Design review of a minibinder against a single-stranded DNA-binding protein

The binder covered a surface of β-strands and adjoining loops on a single-stranded DNA-binding protein from an Erysipelotrichia bacterium, where exposed aromatic rings lay among polar and charged side chains. All structures and effects on binding here were a model's estimates, and none was measured.

Target sequence, possibly one domain of the protein: MISDIVVTGTLGKKINSYLRELIIENFNNLTAKKENFIIPIADWFKNENGKFHNLKEGTFVFIRGRIESEAEIGLYVVAETLEIYSYGHVSSM

Starting binder, 64 residues: DLEFEILTPSEAFNFAQSEYGAKGELTEDHLLEIFREIVRELEENGKKELTIAEVKAIVERVLQ

Computed backbone of the complex, before any changes:
Amino acid sequence: MISDIVVTGTLGKKINSYLRELIIENFNNLTAKKENFIIPIADWFKNENGKFHNLKEGTFVFIRGRIESEAEIGLYVVAETLEIYSYGHVSSM
Amino acid sequence: DLEFEILTPSEAFNFAQSEYGAKGELTEDHLLEIFREIVRELEENGKKELTIAEVKAIVERVLQ
Repeated sequence: MISDIVVTGTLGKKINSYLRELIIENFNNLTAKKENFIIPIADWFKNENGKFHNLKEGTFVFIRGRIESEAEIGLYVVAETLEIYSYGHVSSM
Repeated sequence: DLEFEILTPSEAFNFAQSEYGAKGELTEDHLLEIFREIVRELEENGKKELTIAEVKAIVERVLQ
């Protein structure tokens, strides 16, 4: 098990009943170029009807978790702790 | 220097982690606070993006 990673990004489309796209937007300091990467991500409970799987596309997230693998999917991230910043959660006026 | 380069929130976080993390300066708590500060800038100032200068200012405040 590859574990103990921190990653941030924005949630993209659902991939299946428990995986979503995590869009990682990167700025390369050496080349001054912008690059985007997509990795599959699930929360720990892998619940199709859970809050994480049903967050809006574009939600900005901070994730601490681990990497898991499955034969049909390959590598993906499992979020063990999660902060979600969207309207109302951080604070409104 | 690229101080005025404009970054999305995800780019801003990754810039901070890459620029300061390689130097061993950032704990996980620092990274979480940087994330929260980026969100505050977006919500309180109505911004969609941050400059590199703004990201550096955030990191410096967090590391204080």

The binder's opening loop and first helix lay against target Glu25, Phe27 and Lys34, while its second helix covered target Phe60, Phe62 and Glu83. Each round changed the parent, meaning the best design up to that point.

1. N14H+R36K+I38A+E43M appeared to impair predicted binding severely. In the parent, binder Asn14 hydrogen-bonded to the backbone of target Glu25, and Arg36 formed a salt bridge with target Glu83. Ile38 only grazed target Phe60, and Glu43 rested on target Val90. The variant could not be placed reliably, so no single change could be blamed.

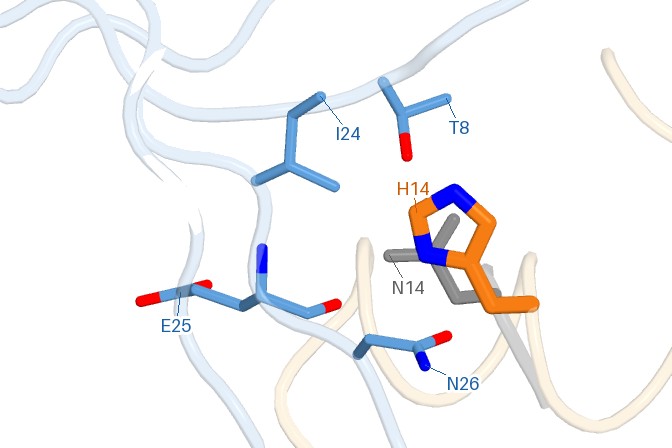
N14H near target Thr8, Glu25 and Asn26, with the old side chain gray, the new one orange and target residues blue. Only one of the repeated predictions is pictured each time, with dashes for its possible hydrogen bonds; the description keeps to bonds found in a majority of the models.

2. With L7A+S10Y+F13T+L31W, the modelled binder held the target far less firmly. The changes shrank Leu7, which lay on target Phe27, and Phe13, on target Thr8 and Phe62. They also added bulk at Ser10, against target Glu25, and Leu31, against target Phe62. Lost packing or crowding could have explained why no dependable complex emerged.

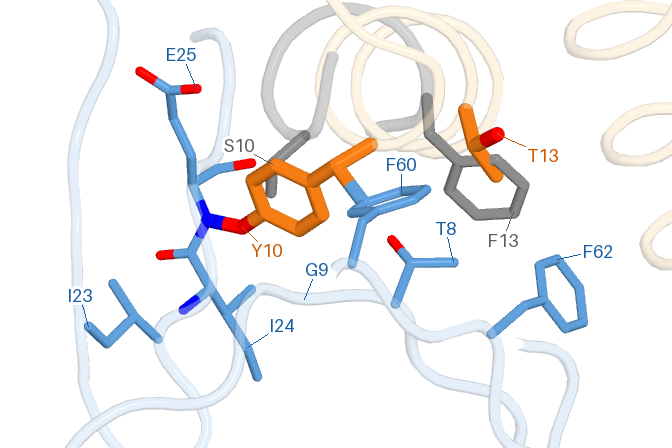
S10Y and F13T beside target Thr8, Glu25 and Phe62.

3. By the prediction, E11K compromised binding. Binder Glu11, in the first helix, had made a salt bridge with target Lys34 and a backbone hydrogen bond with target Glu25. Lysine lost both and put two positive charges side by side, probably an unfavorable pairing. Binder Ile6 also lost its backbone hydrogen bond to that target lysine.

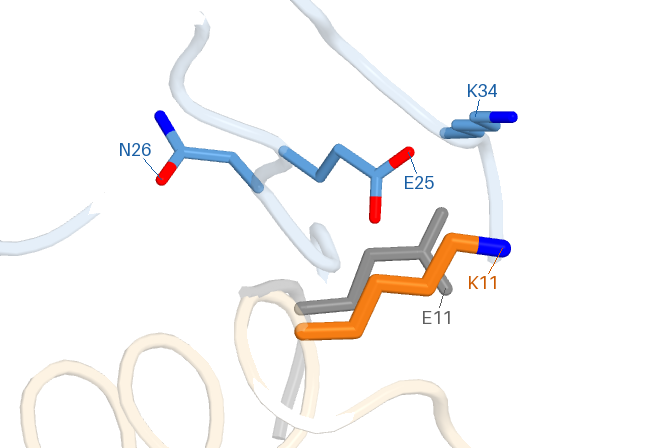
E11K beside target Glu25, Asn26 and Lys34.

4. E11G+L32M+F35L+R36A greatly reduced predicted engagement with the target. Binder Glu11 and Arg36 had supplied salt bridges to target Lys34 and Glu83, while Leu32 and Phe35 in the second helix had covered target Phe62. Removing both charges and an aromatic ring together left no credible bound arrangement.

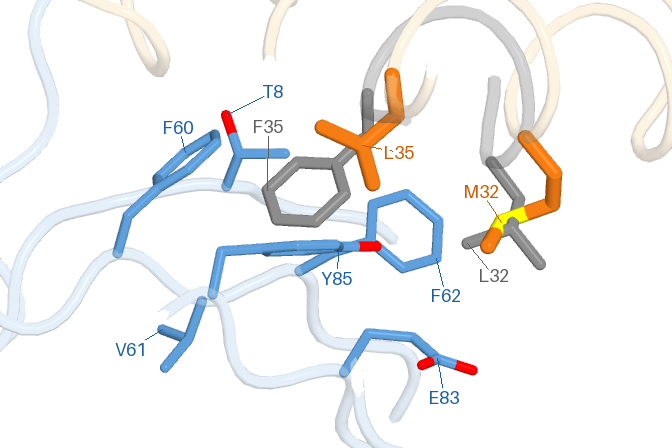
F35L and L32M near target Phe60, Phe62 and Glu83.

5. P9Y appeared to weaken predicted binding. Binder Pro9 had rested on target Phe60 at the start of the first helix, a place that suits proline's rigid ring. Tyrosine may have been too large or lost that rigidity, but the variant's placement was too uncertain to tell.

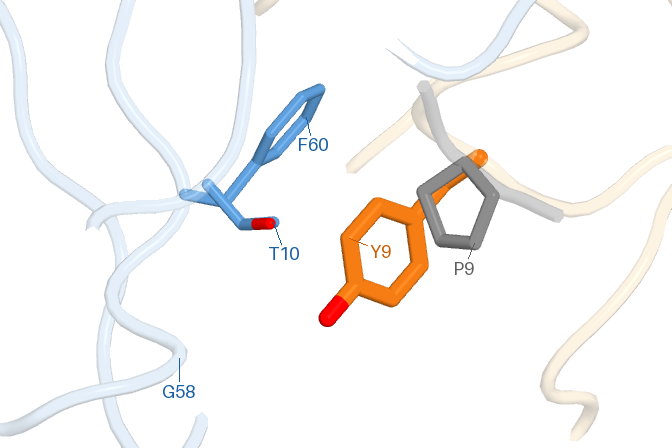
P9Y near target Thr10, Gly58 and Phe60.

6. With E11Y, the binder was expected to hold the target less firmly. The ring added contact with target Asn26 and Phe27, and binder Phe15 also reached target Phe27. The extra packing apparently did not make up for losing both the salt bridge to target Lys34 and the backbone bond to target Glu25.

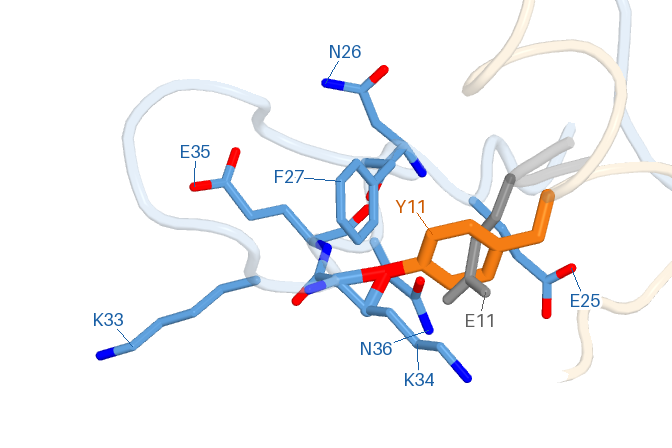
E11Y among target Glu25, Asn26, Phe27 and Lys34.

7. In the model, F15Y appeared neutral. This first-helix residue kept its contact with target Asn29 and gained one with target Phe27, but the added hydroxyl found no hydrogen-bond partner on the target. The parent was kept.

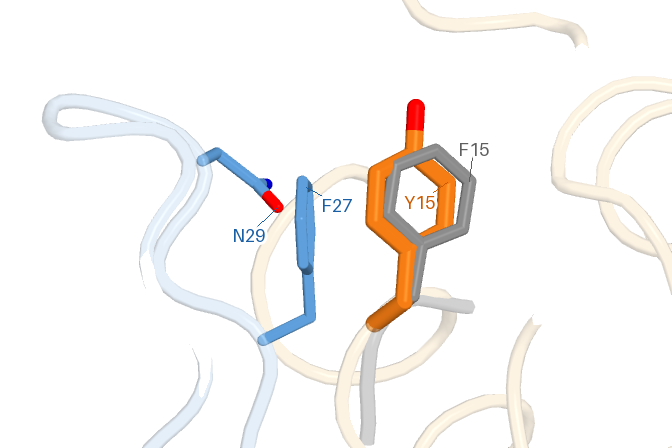
F15Y beside target Phe27 and Asn29.

8. S10Y lowered predicted engagement sharply. Binder Ser10 had hydrogen-bonded to the backbone of target Glu25, close against the strand. A large ring probably could not fit there, and no convincing complex formed. This change alone would have been enough to account for round 2.

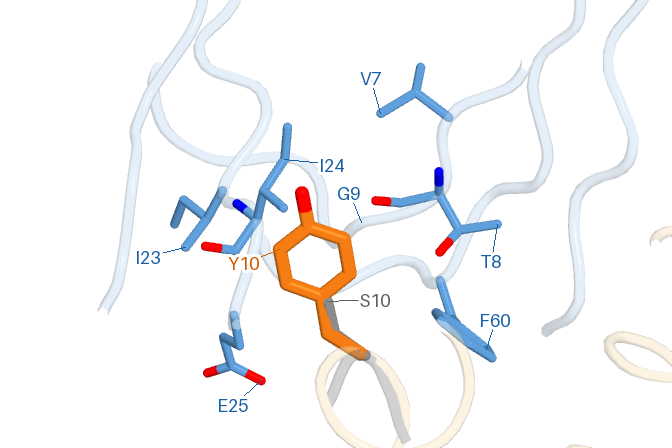
S10Y laid onto the parent's pose, near target Thr8, Gly9 and Glu25.

9. E11Q appeared to leave predicted binding about the same. Glutamine gave up the salt bridge to target Lys34 but kept the backbone bond to target Glu25 and added contact with target Asn26. The negative charge therefore seemed dispensable when the replacement was polar and similar in shape. The parent stayed.

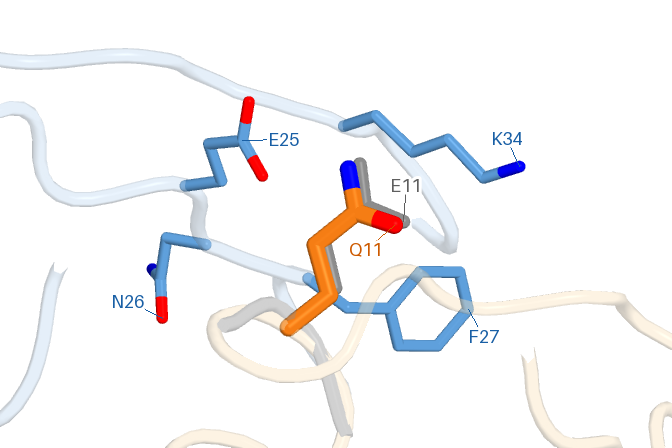
E11Q beside target Glu25, Asn26 and Lys34.

10. With L7I+S10F+F15Y+E28S, the computed hold on the target was much weaker. The variant, which could not be positioned with confidence, reshaped Leu7 against target Phe27 and removed Glu28's salt bridge to target Arg64. F15Y had been harmless alone. Another ring at position 10 was the likeliest cause, though it was not isolated.

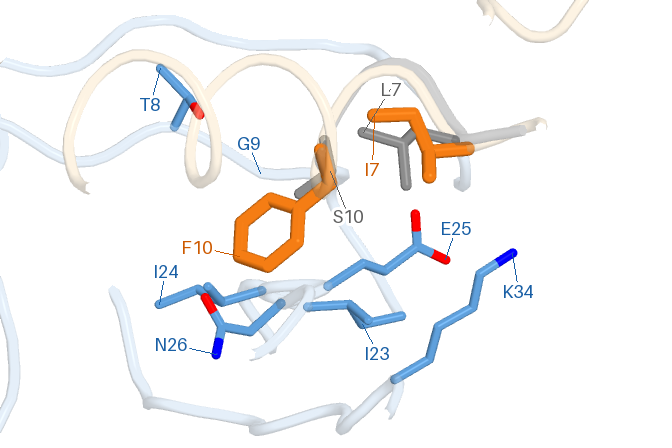
S10F and L7I laid onto the parent's pose, near target Thr8, Glu25 and Lys34.

11. By the prediction, F13W boosted binding. Binder Phe13 had touched target Thr8 and Phe62. Tryptophan kept both and extended over target Val6 and Val7, while binder Ile38 settled onto target Phe60. The broader ring probably buried more of this largely nonpolar strand surface, and the variant became the parent.

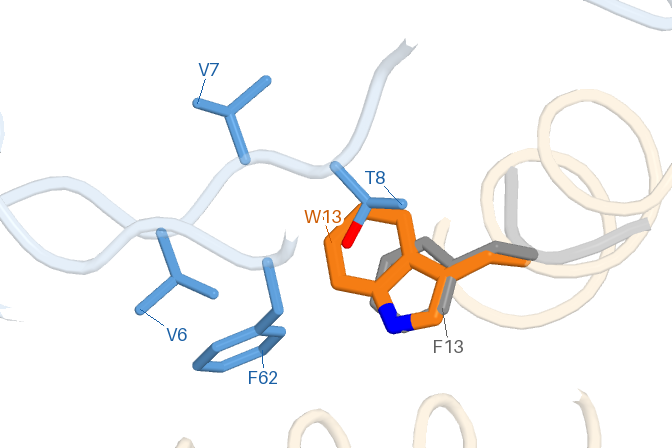
F13W against target Val6, Val7, Thr8 and Phe62.

12. S10N+E11Q+E28A+V39P improved predicted engagement. Binder Asn10 kept serine's hydrogen bond to the backbone of target Glu25 and added bonds to target Thr10 and the backbone of target Ile23. Gln11 and Ala28 gave up salt bridges to target Lys34 and Arg64, but also removed negative charges near target Glu25 and Asp4. Gln11 lost its backbone bond too, and Pro39 stayed on target Tyr85 while leaving Phe60.

Elsewhere, binder Asn14 switched its bond from the backbone of target Glu25 to that of Thr8, and Glu43 bonded to target Tyr85, while Ile38 and Leu42 lost packing. Asparagine's amide, which both donates and accepts hydrogen bonds, plausibly helped, but no change could be credited alone. All four were carried forward.

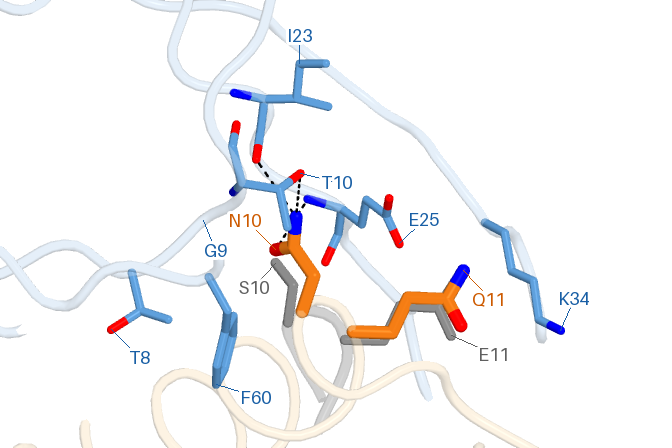
S10N and E11Q near target Thr10, Ile23, Glu25 and Lys34.

13. L2N+N10L+F35N+K47W appeared to damage predicted binding badly. Leucine could not reproduce Asn10's hydrogen bonds, and asparagines replaced hydrophobic residues that had covered target Phe27 (Leu2) and Phe60 and Phe62 (Phe35). Binder Lys47 had made no lasting contact. With no reliable complex, the effects could not be separated.

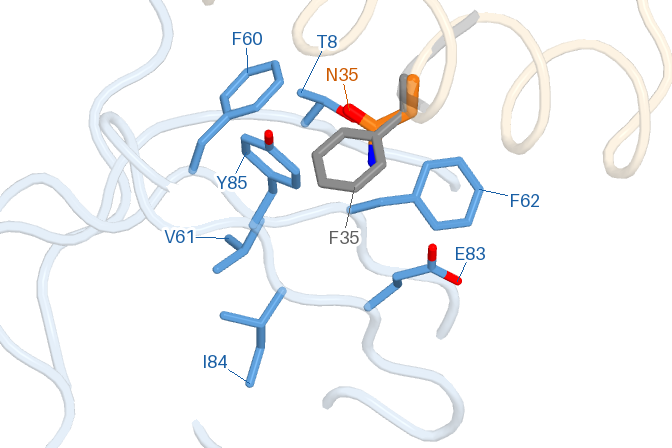
F35N laid onto the parent's pose, near target Phe60, Phe62 and Glu83.

14. With E5V+Q11E+W13F+A28T, the binder was predicted to hold far less firmly. Binder Val5 lost a salt bridge to target Lys34, and Glu11 regained one at the price of like charge near target Glu25. Phe13 withdrew from target Val6 and Val7, while Thr28 remained marginal. Binder Asn10 also lost its bond to target Thr10, and Asn14 returned to its earlier partner. Several losses probably added up.

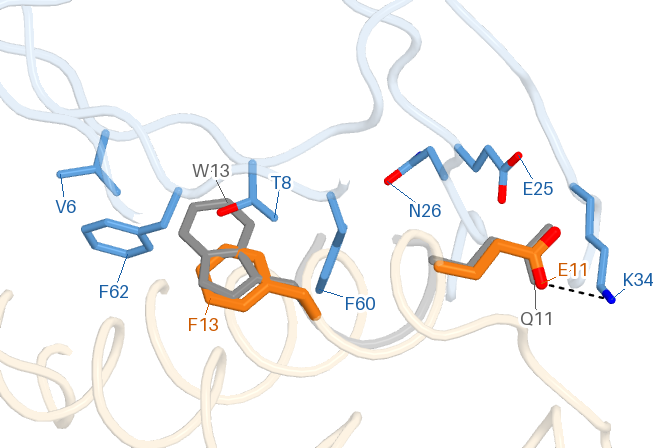
W13F and Q11E near target Val6, Glu25, Lys34 and Phe62.

15. In the model, L2Y appeared neutral. Binder Leu2, in the opening loop, had lain on target Phe27 and Ala32, whereas tyrosine only brushed target Asn29. That packing at the end of the chain seemed to contribute little, and the parent was retained.

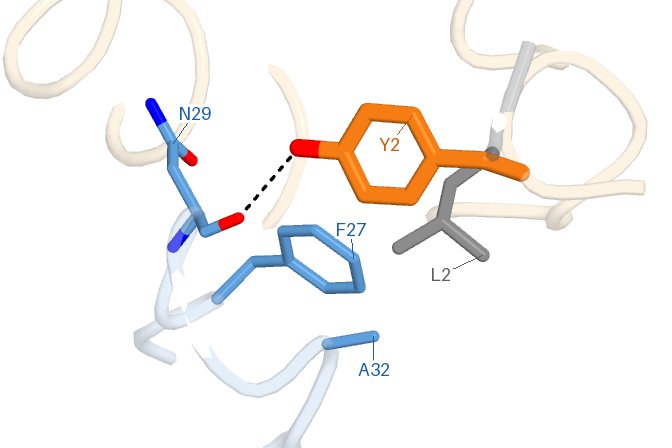
L2Y near target Phe27, Asn29 and Ala32.

16. N10I cut predicted engagement heavily. Isoleucine could not make the side-chain hydrogen bonds that had linked Asn10 to the target, and it lay on target Phe60 instead. The binder shifted, taking its Leu2, Glu5 and Leu7 off target Phe27 and making new contacts through Pro9 and Trp13. Polar bonding at position 10 seemed to hold the binder in register.

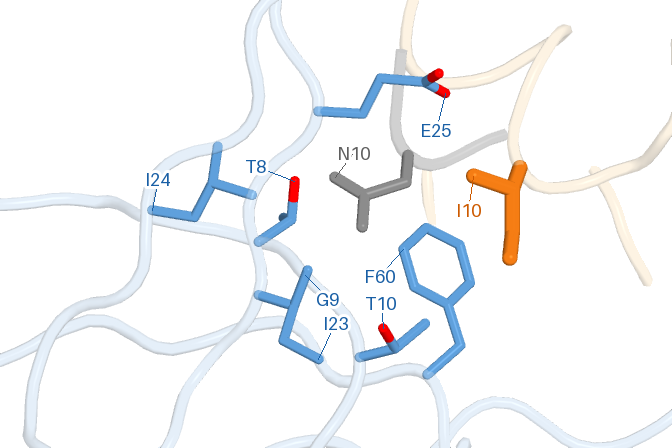
N10I near target Thr10, Ile23, Glu25 and Phe60.

17. I6Q appeared to have little effect on predicted binding. This loop residue bonded to target Lys34 through its own backbone, which glutamine did equally well, so the side chain probably mattered little. The parent stood.

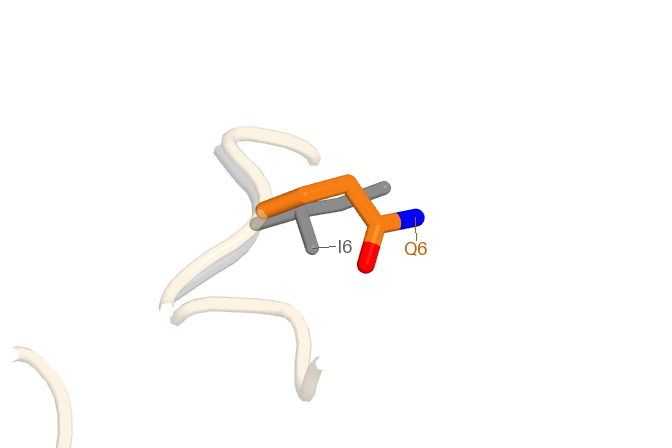
I6Q, with no target residue close enough to be drawn.

18. With F35M, the modelled binder held the target much less firmly. Binder Phe35 had spanned target Thr8, Phe60, Val61, Phe62, Glu83 and Ile84, and methionine gave no trustworthy complex. A flexible hydrophobic chain apparently could not replace the flat ring, in keeping with the leucine and asparagine variants of rounds 4 and 13.

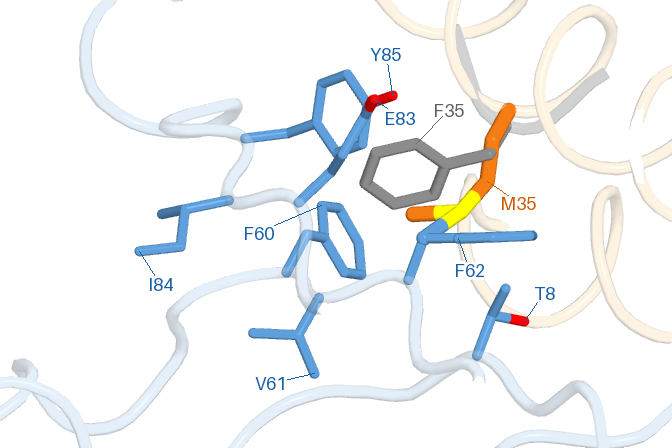
F35M near target Thr8, Phe60, Phe62 and Glu83.

The best design came from round 12 and carried S10N+E11Q+F13W+E28A+V39P. It was predicted to bind far better than the starting binder, with a confidently modelled interface.

Final binder: DLEFEILTPNQAWNFAQSEYGAKGELTADHLLEIFREIPRELEENGKKELTIAEVKAIVERVLQ

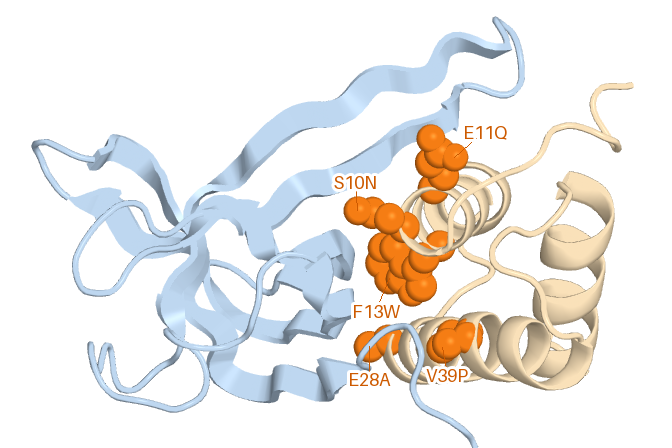
The whole final complex, with the target pale blue, the binder pale orange and side chains that differ from the start as orange spheres.

Overall, the predictions favored two aromatic anchors on the target's strands: binder Phe35 over target Phe60 and Phe62, and the broad ring of binder Trp13 over target Val6 through Thr8. They also favored a small hydrogen-bonding residue at binder position 10, with asparagine reaching target Thr10, Ile23 and Glu25 in the best design. Glutamate or glutamine suited position 11, and proline was preferred to tyrosine at position 9. Binder positions 2, 6 and 15 tolerated the single substitutions tried, and the salt bridges from positions 11 and 28 were not essential. The changes to avoid, as modelled, were bulky or hydrophobic residues at position 10, loss of the ring at position 35, and lysine or tyrosine at position 11 beside target Lys34.